Our target is 7,8-dihydroneopterin aldolase, a bacterial enzyme of folate biosynthesis. Every structure and outcome we discuss comes from computation, not experiment.

Here is the target: MSDLIRIVGVKAKGFHGVLESEQKRGQKFIVDVELRLTLSKLNDDLTKTVNYAQVAMVINDQITGKPQKLIESLAENIAVKILKDFKKVKSVKVTVHKPKAPIALNFKDIQVEIERSR

And here is the starting antibody Fv: VH: QVHLVQSGAEVKEPGSSVTVSCKASGGNSNVPFFSWVRQAPGQGLEWMGGIISFMDTATSAQRFQGRVTFTADESTTTVYMDLSSLRSDDTAVYYCARHTYHPSKKVEDVLVFVMDSWGQGTLVTVSS VL: EIVMTQSPATLSLSSGERATLSCRASRSISYGLAWYQQKPGQAPRLLIYDVSTRATGFSARFAGSGSGTEFTLTISSLQSEDSAIYYCQQQLGLIKITFGQGTKVEIK

The predicted pose of the binder on its target:
């Protein structure tokens, strides 16, 4: 279980957050995932691996879908959905970025990172 | 649910171009995958192509390559089809359709994309 | 490109009869075969997806089946509202969609 597929920088507008302004106006979120699976013995057979374009669409659907109050919940929902829809994935690490969080402080980014396994 | 509203009917001369718009509203209107399908009078359905908006990826059926362009405007949740060099056999009703997806029950780890929301159609008539 | 061939072109049956519509692919299809219903003056409506899964709002009278190159839509007890044209559709990945030419179902 040392093989990885990384999908980096899936960016979309979402309405996640506890503040009314976040829920009404929205903001850009960025999501990275690392998928752990076995990539040996594929024999160029698409059915023996995971289609990363489809994983990116699932991620995009979660960002743009039902708002969550916490980005921890968004990360959890993404991890759960990926593990449910893609049985070959043994574990997934999800990082959610909220770089434009409405906080009156100087910062580059706010991130939540989780990892879930079968 | 998502509701797709298309621009109105058009009458065009041969050699001209047409733009058909399709605005998504309601539900989760940010779904990224749209197709365009046309139907000439008395004929079957013909897939023209589509766009995956967040990947900035468009594809067209071979028959339309070089004549059709698909674009999307995320800010207005609108997709567009531009068809150029019109001829009389381009007279048809033009539909937009939005794809959703489901995990396949036939092949593990595959998503099936389906056109489950359709616009009302736009009649484009190319006169002689 | 995968060519989808439907038969018959027209199926004319009495109310209550079983309708069987065939769809043949020029290459083997593992998943994703869909059926659409279209009534006069209306947009197509998704009926069956992924070979056999029925879309919301259609009765259990509609059933899809098949594998490889041969696929079937069955209407177990034909009713007047089922009068329509039915199209099968395949999708190779996200990029190549083709329809069959359609089967018209009529009530005698």
């Amino acid at each position: 279980m040392s093989d990885l597929i990384r999908i980096v920088g899936v960016k979309a507008k979402g309405f996640h957050g506890v503040l009314e302004s976040e829920q009404k106006r929205g903001q850009k979120f960025i999501v990275d995932v690392e998928l752990r699976l076995t990539l040996s013995k594929l024999n160029d057979d698409l059915t023996k691996t995971v289609n990363y374009a489809q994983v990116a669409m699932v991620i995009n659907d979660q960002i743009t879908g039902k708002p969550q109050k916490l980005i921890e919940s968004l990360a959890e929902n993404i991890a759960v959905k990926i593990l449910k829809d893609f049985k070959k994935v043994k574990s997934v690490k999800v990082t959610v970025h909220k770089p434009k969080a409405p906080i009156a402080l100087n910062f580059k980014d706010i991130q939540v990172e989780i990892e879930r396994s079968r | 649910q998502v509701h797709l509203v298309q621009s109105g009917a058009e009458v065009k001369e041969p050699g001209s171009s047409v733009t058909v718009s399709c605005k998504a509203s309601g539900g989760n209107s940010n779904v990224p995958f749209f197709s365009w399908v046309r139907q000439a009078p008395g004929q079957g359905l013909e897939w023209m192509g589509g766009i995956i908006s967040f990947m900035d990826t468009a594809t067209s059926a071979q028959r339309f390559q070089g004549r059709v362009t698909f674009t999307a405007d995320e800010s207005t949740t609108t997709v567009y089809m531009d068809l150029s060099s019109l001829r009389s056999d381009d007279t048809a009703v033009y539909y937009c359709a939005r794809h959703t997806y489901h995990p396949s029950k036939k092949v593990e780890d595959v998503l099936v994309f389906v056109m489950d929301s359709w616009g009302q159609g736009t009649l484009v008539t190319v006169s002689s | 490109e995968i060519v989808m061939t439907q038969s018959p072109a027209t199926l004319s049956l009495s109310s209550g009869e079983r309708a069987t519509l065939s769809c043949r692919a020029s290459r083997s299809i593992s998943y994703g075969l869909a059926w659409y219903q279209q009534k006069p003056g209306q947009a197509p409506r998704l009926l069956i997806y992924d070979v056999s899964t029925r879309a919301t709002g259609f009765s259990a009278r509609f059933a899809g089946s098949g594998s490889g190159t041969e696929f079937t839509l069955t209407i177990s007890s034909l009713q007047s509202e089922d009068s329509a044209i039915y199209y099968c559709q395949q999708q190779l990945g996200l990029i190549k969609i083709t329809f069959g030419q359609g089967t018209k179902v009529e009530i005698k």

Numbering runs sequentially along each chain. Antibody residues are marked heavy or light, and the rest belong to the target.

The site is a helical face running from A53 to T64, together with a second helix carrying D85 and the loop from F86 to K88. At the start, heavy F54 and heavy F113 both rest on M57, heavy Y101 hydrogen-bonds to D61, and heavy D109 and heavy L111 reach toward the loop. We compare each mutant with the best design so far, which we call the template.

## Mutant 1: heavy 52, 54, 101 and 103

We begin with four heavy-chain edits: I to L at position 52, F to V at 54, Y to F at 101 and P to W at 103. One would expect this mutant to bind more weakly than the template.

It has no reliable pose, so we can only reason from what is removed. Valine is much smaller than the ring covering A56, M57 and N60, and phenylalanine lacks tyrosine's hydroxyl for bonding to D61. Either could matter, as could the other edits. We keep the template.

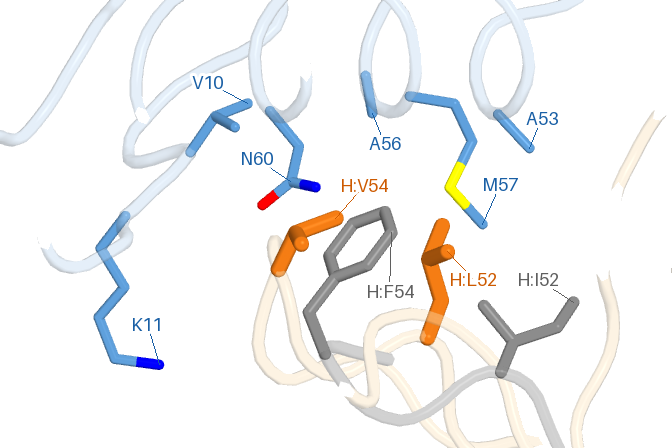
Heavy F to V at 54 and I to L at 52 near A56, M57 and N60, with old side chains gray, new ones orange and target residues blue. Each close-up shows one of several predicted models, with close polar atoms joined by dashes; some don't hold up in repeat predictions, and the text doesn't count them.

## Mutant 2: heavy 32, 54, 111 and 113

The heavy chain is altered by P to L at position 32, F to V at 54, L to I at 111 and F to Y at 113. Its predicted grip loosens.

Again the placement is too uncertain to read. In the template, heavy L111 sits against Q54, D85 and F86, and heavy F113 against Q54 and M57. Changing several fitted side chains may be too disruptive, but we cannot single one out. The template stays.

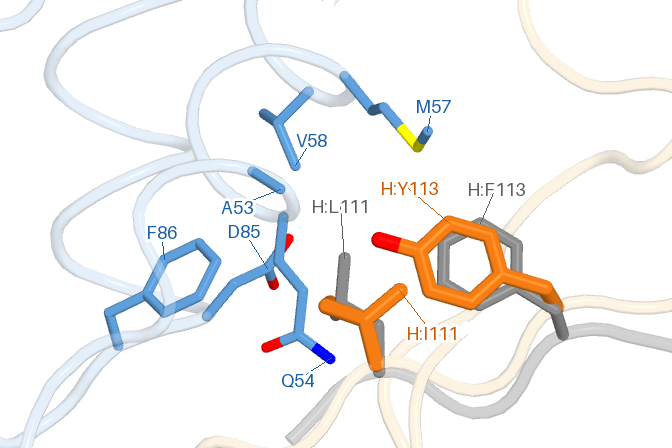
Heavy L to I at 111 and F to Y at 113, with Q54, M57, D85 and F86.

## Mutant 3: light 53

For T to S at light position 53, the model reports essentially unaltered binding.

Neither side chain in this CDR-L2 position keeps in touch with the target, so losing a methyl group plausibly costs little. We do not adopt the edit.

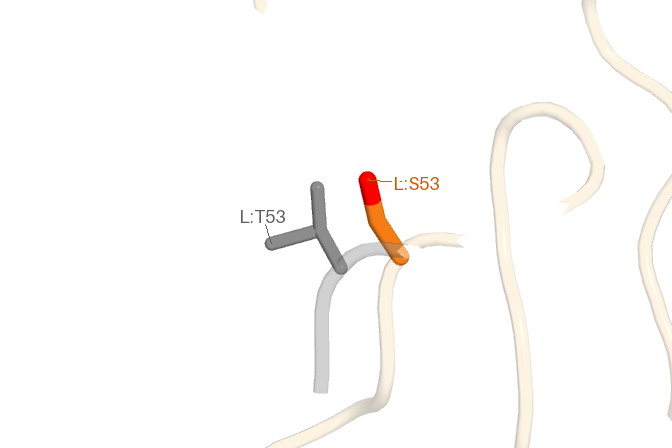
Light T to S at 53, with no target residue close enough to draw.

## Mutant 4: heavy 32

On this prediction, P to S at heavy position 32 makes binding much stronger.

The proline in CDR-H1 only grazes N60, whereas serine hydrogen-bonds to it. A small hydroxyl-bearing side chain is a natural partner for an asparagine amide, and removing proline may also let the loop settle. Elsewhere, heavy Y101 gains contact with K81. This becomes our template.

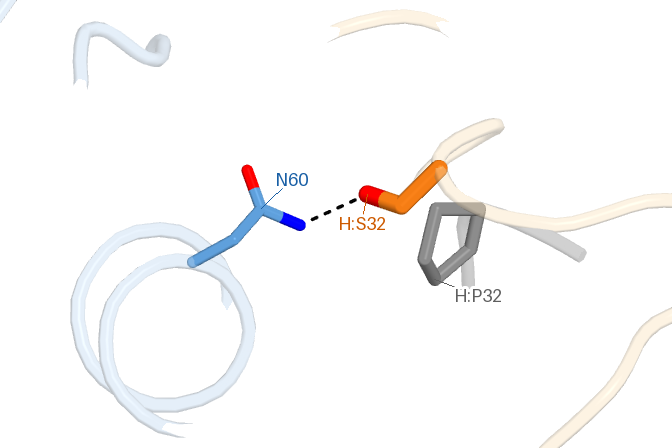
Heavy P to S at 32, with N60.

## Mutant 5: heavy 33

Next door, F to H at heavy position 33 renders the antibody a weaker binder in the model.

Both rings lie against M57, so the contacts alone do not explain it. Perhaps the smaller, more polar histidine is a poorer match for methionine in this setting. The template is unchanged.

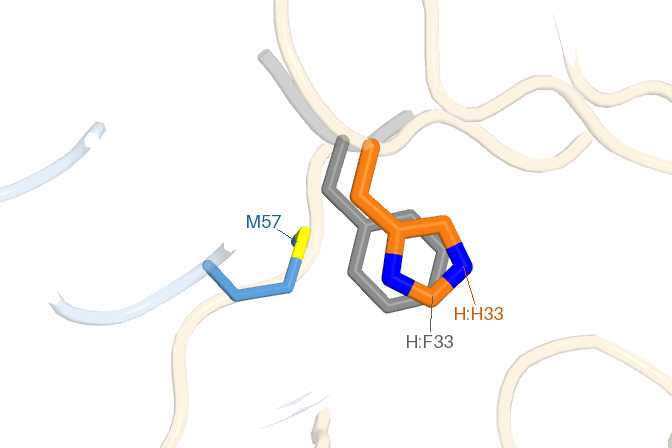
Heavy F to H at 33, with M57.

## Mutant 6: heavy 54

With F to D at heavy position 54, the antibody likely ranks far below the template.

The CDR-H2 ring's contacts with A56, M57 and N60 give way to a salt bridge with K28. The bond from heavy S32 to N60 disappears too, as does the contact of heavy M55 with A53. The pose shifts, and one charge pair apparently cannot repay the lost packing. We discard it.

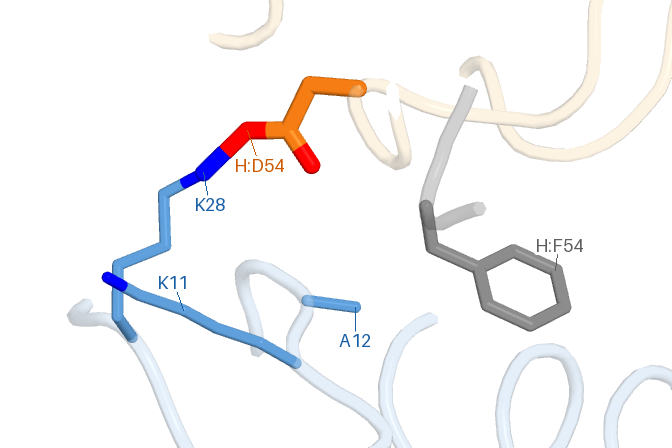
Heavy F to D at 54, with the old binder laid onto the new pose and K11, A12 and K28 drawn.

## Mutant 7: heavy 30 and 54

Now take N to M at heavy position 30 and F to L at heavy 54. We would expect weaker binding than the template's.

Methionine still touches T64 but loses asparagine's hydrogen bond to it. Leucine reaches the same A56, M57 and N60, though with less surface than a ring. Either change may be responsible, and a new salt bridge from heavy E108 to K88 does not rescue the pair. The template stands.

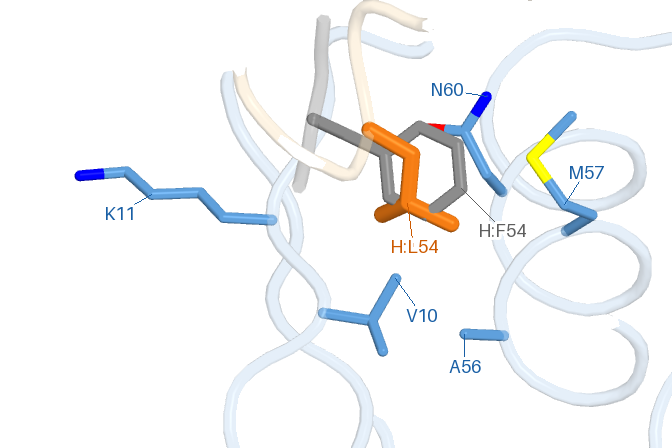
Heavy F to L at 54, with A56, M57 and N60.

## Mutant 8: heavy 103 and 111

We alter CDR-H3 by P to N at heavy position 103 and L to W at heavy 111. The computed grip loosens sharply.

No dependable pose emerges. Tryptophan may be too bulky for leucine's place among Q54, D85 and F86. Alternatively, the proline, which only brushes D85, may help shape the loop. We take neither edit.

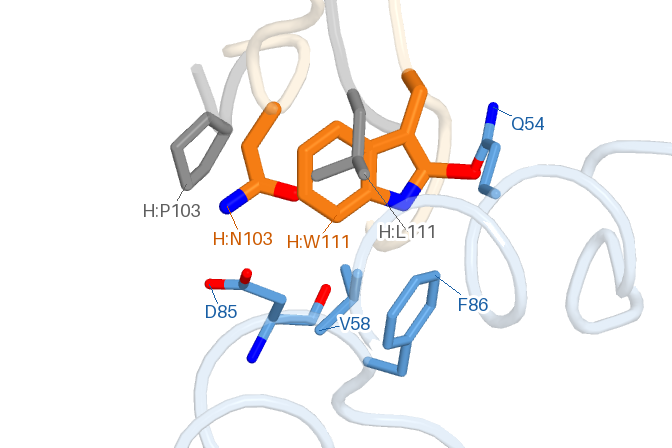
Heavy L to W at 111 and P to N at 103, with Q54, V58, D85 and F86.

## Mutant 9: light 29 and 97

For I to V at light position 29 and I to R at light 97, the model reports improved binding.

Neither position holds a steady contact with the target, before or after. What changes is that heavy I52 now packs against M57. An indirect adjustment of the loops is possible, but the contacts do not tell us how. Both edits enter the template.

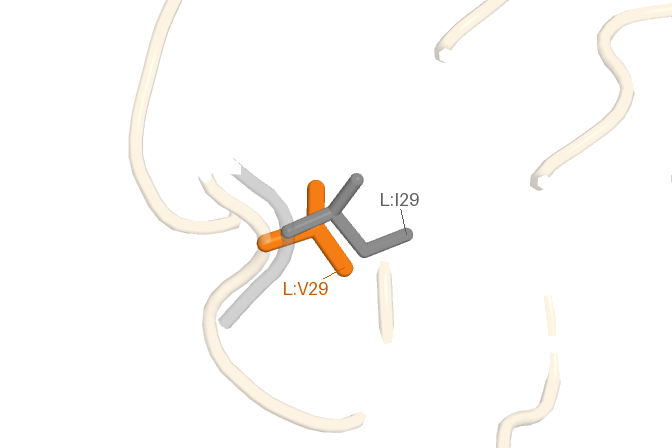
Light I to V at 29, with no target residue close enough to draw.

## Mutant 10: heavy 33 and light 91, 93 and 96

Here we combine F to H at heavy position 33 with light Q to N at 91, G to D at 93 and K to L at 96. On this prediction, binding gets stronger.

Histidine keeps the contact with M57, and the CDR-L3 edits make no lasting target contacts. Remember that this histidine, alone, was unfavorable on an earlier template. Its surroundings may now suit it, or the light edits may outweigh its cost. We carry all four forward.

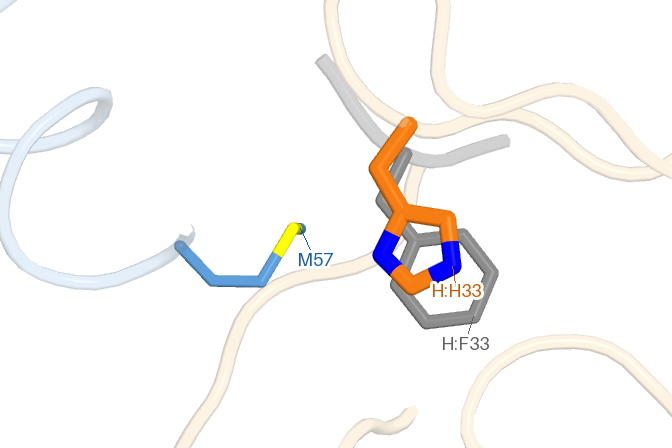
Heavy F to H at 33, with M57.

## Mutant 11: heavy 57, 110 and 113 and light 53

Heavy T to I at position 57, V to I at 110 and F to Y at 113, together with light T to S at 53, render the antibody a weaker predicted binder.

Tyrosine retains the contacts with Q54 and M57, and the other edited positions have little or no contact. Yet heavy Y101 loses its bond to D61, and heavy F54 loses a contact the template has with V10. These losses may outweigh the salt bridge heavy E108 gains with K88. We keep the template.

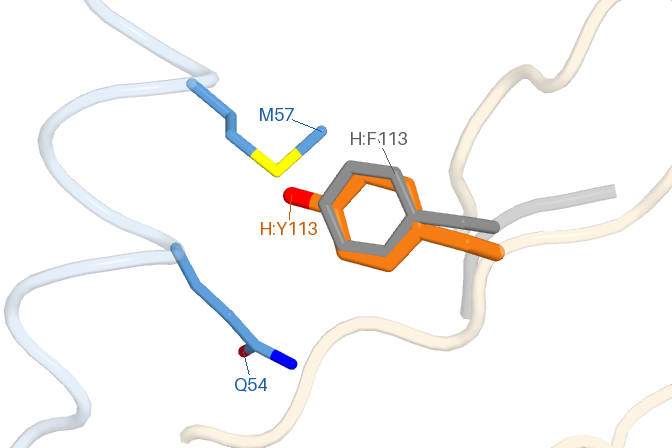
Heavy F to Y at 113, with Q54 and M57.

## Mutant 12: heavy 33, 55, 109 and 110

With heavy H to A at position 33, M to L at 55, D to N at 109 and V to N at 110, the antibody likely falls well below the template as a binder.

Alanine hardly reaches M57, and leucine gives up methionine's hold on A53 and M57. Heavy N109 still bonds to the backbone of K87 and K88 but, being neutral, loses the salt bridge to K88. Heavy F54 also leaves V10, and heavy Y101 leaves K81. A new hydrogen bond from heavy N110 to Q54 seems small compensation. Nothing is carried forward.

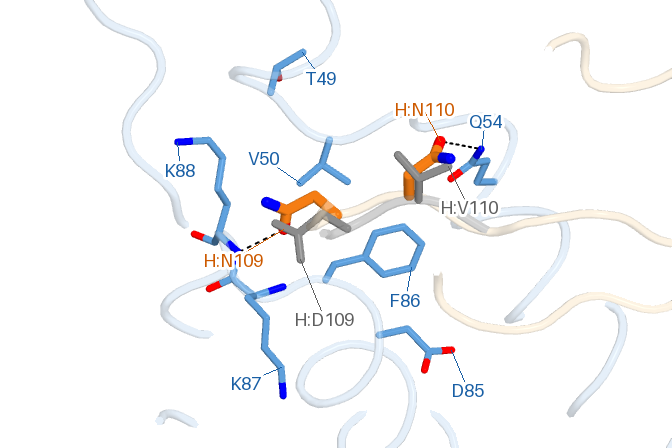
Heavy D to N at 109 and V to N at 110, with Q54, F86, K87 and K88.

## Mutant 13: heavy 33 and 113

Consider H to Y at heavy position 33 and F to Y at heavy 113. One would expect much weaker binding than the template's.

Both tyrosines still lie against M57. As in mutant 11, heavy E108 pairs with K88 while heavy Y101 loses its bond to D61. That repetition casts suspicion on the added hydroxyl at heavy 113, although we never see that edit alone. The template remains.

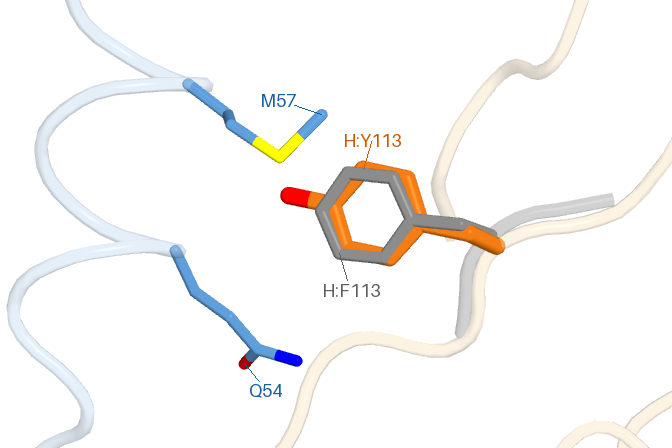
Heavy F to Y at 113, with Q54 and M57.

## Mutant 14: heavy 55, 107 and 109 and light 96

The edits are heavy M to L at position 55, V to I at 107 and D to N at 109, plus light L to P at 96. The modelled grip loosens greatly.

Leucine only skims A53 and no longer reaches M57. Heavy N109 loses both the salt bridge and the backbone hydrogen bonds, and heavy F54 slips off V10. The other edited positions stay clear of the target, while heavy N28 gains bonds to D61 and T64. The edits shared with mutant 12, at heavy 55 and 109, are plausible causes, but we cannot separate them. We discard this mutant.

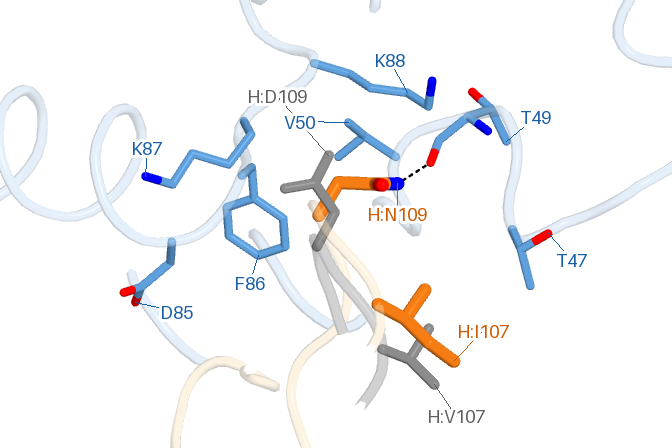
Heavy D to N at 109 and V to I at 107, with V50, F86, K87 and K88.

## What the target wants

Our best design is mutant 10: VH: QVHLVQSGAEVKEPGSSVTVSCKASGGNSNVSHFSWVRQAPGQGLEWMGGIISFMDTATSAQRFQGRVTFTADESTTTVYMDLSSLRSDDTAVYYCARHTYHPSKKVEDVLVFVMDSWGQGTLVTVSS VL: EIVMTQSPATLSLSSGERATLSCRASRSVSYGLAWYQQKPGQAPRLLIYDVSTRATGFSARFAGSGSGTEFTLTISSLQSEDSAIYYCQQNLDLILRTFGQGTKVEIK

It carries heavy S32 and H33 with light V29, N91, D93, L96 and R97. It is predicted to bind far better than the start, with moderate confidence in the interface.

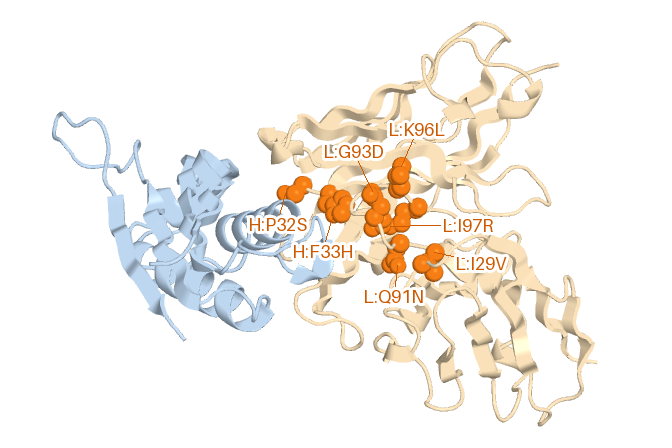
The final complex, with the target pale blue, the binder pale orange and side chains that differ from the start as orange spheres.

So what do the predictions favor? First, largely hydrophobic cover around M57: phenylalanine at heavy 54 and 113, isoleucine at heavy 52, methionine at heavy 55 and a ring at heavy 33. Second, hydrogen-bonding partners along the same helix: heavy Y101 for D61, heavy N30 for T64 and heavy S32 for N60, our only gain traced to a single edit. Third, an acidic heavy D109 at the K87 and K88 loop, with leucine at heavy 111 fitting beside F86. Light-chain edits away from the target can also help, for reasons the contacts leave open.

The predictions argue against aspartate at heavy 54. Less directly, since these edits come in groups, they discourage smaller hydrophobic side chains there, leucine at heavy 55, a neutral heavy 109, a bulky heavy 111 and tyrosine at heavy 113. Above all, they disfavor giving up established packing and hydrogen bonds for a new salt bridge.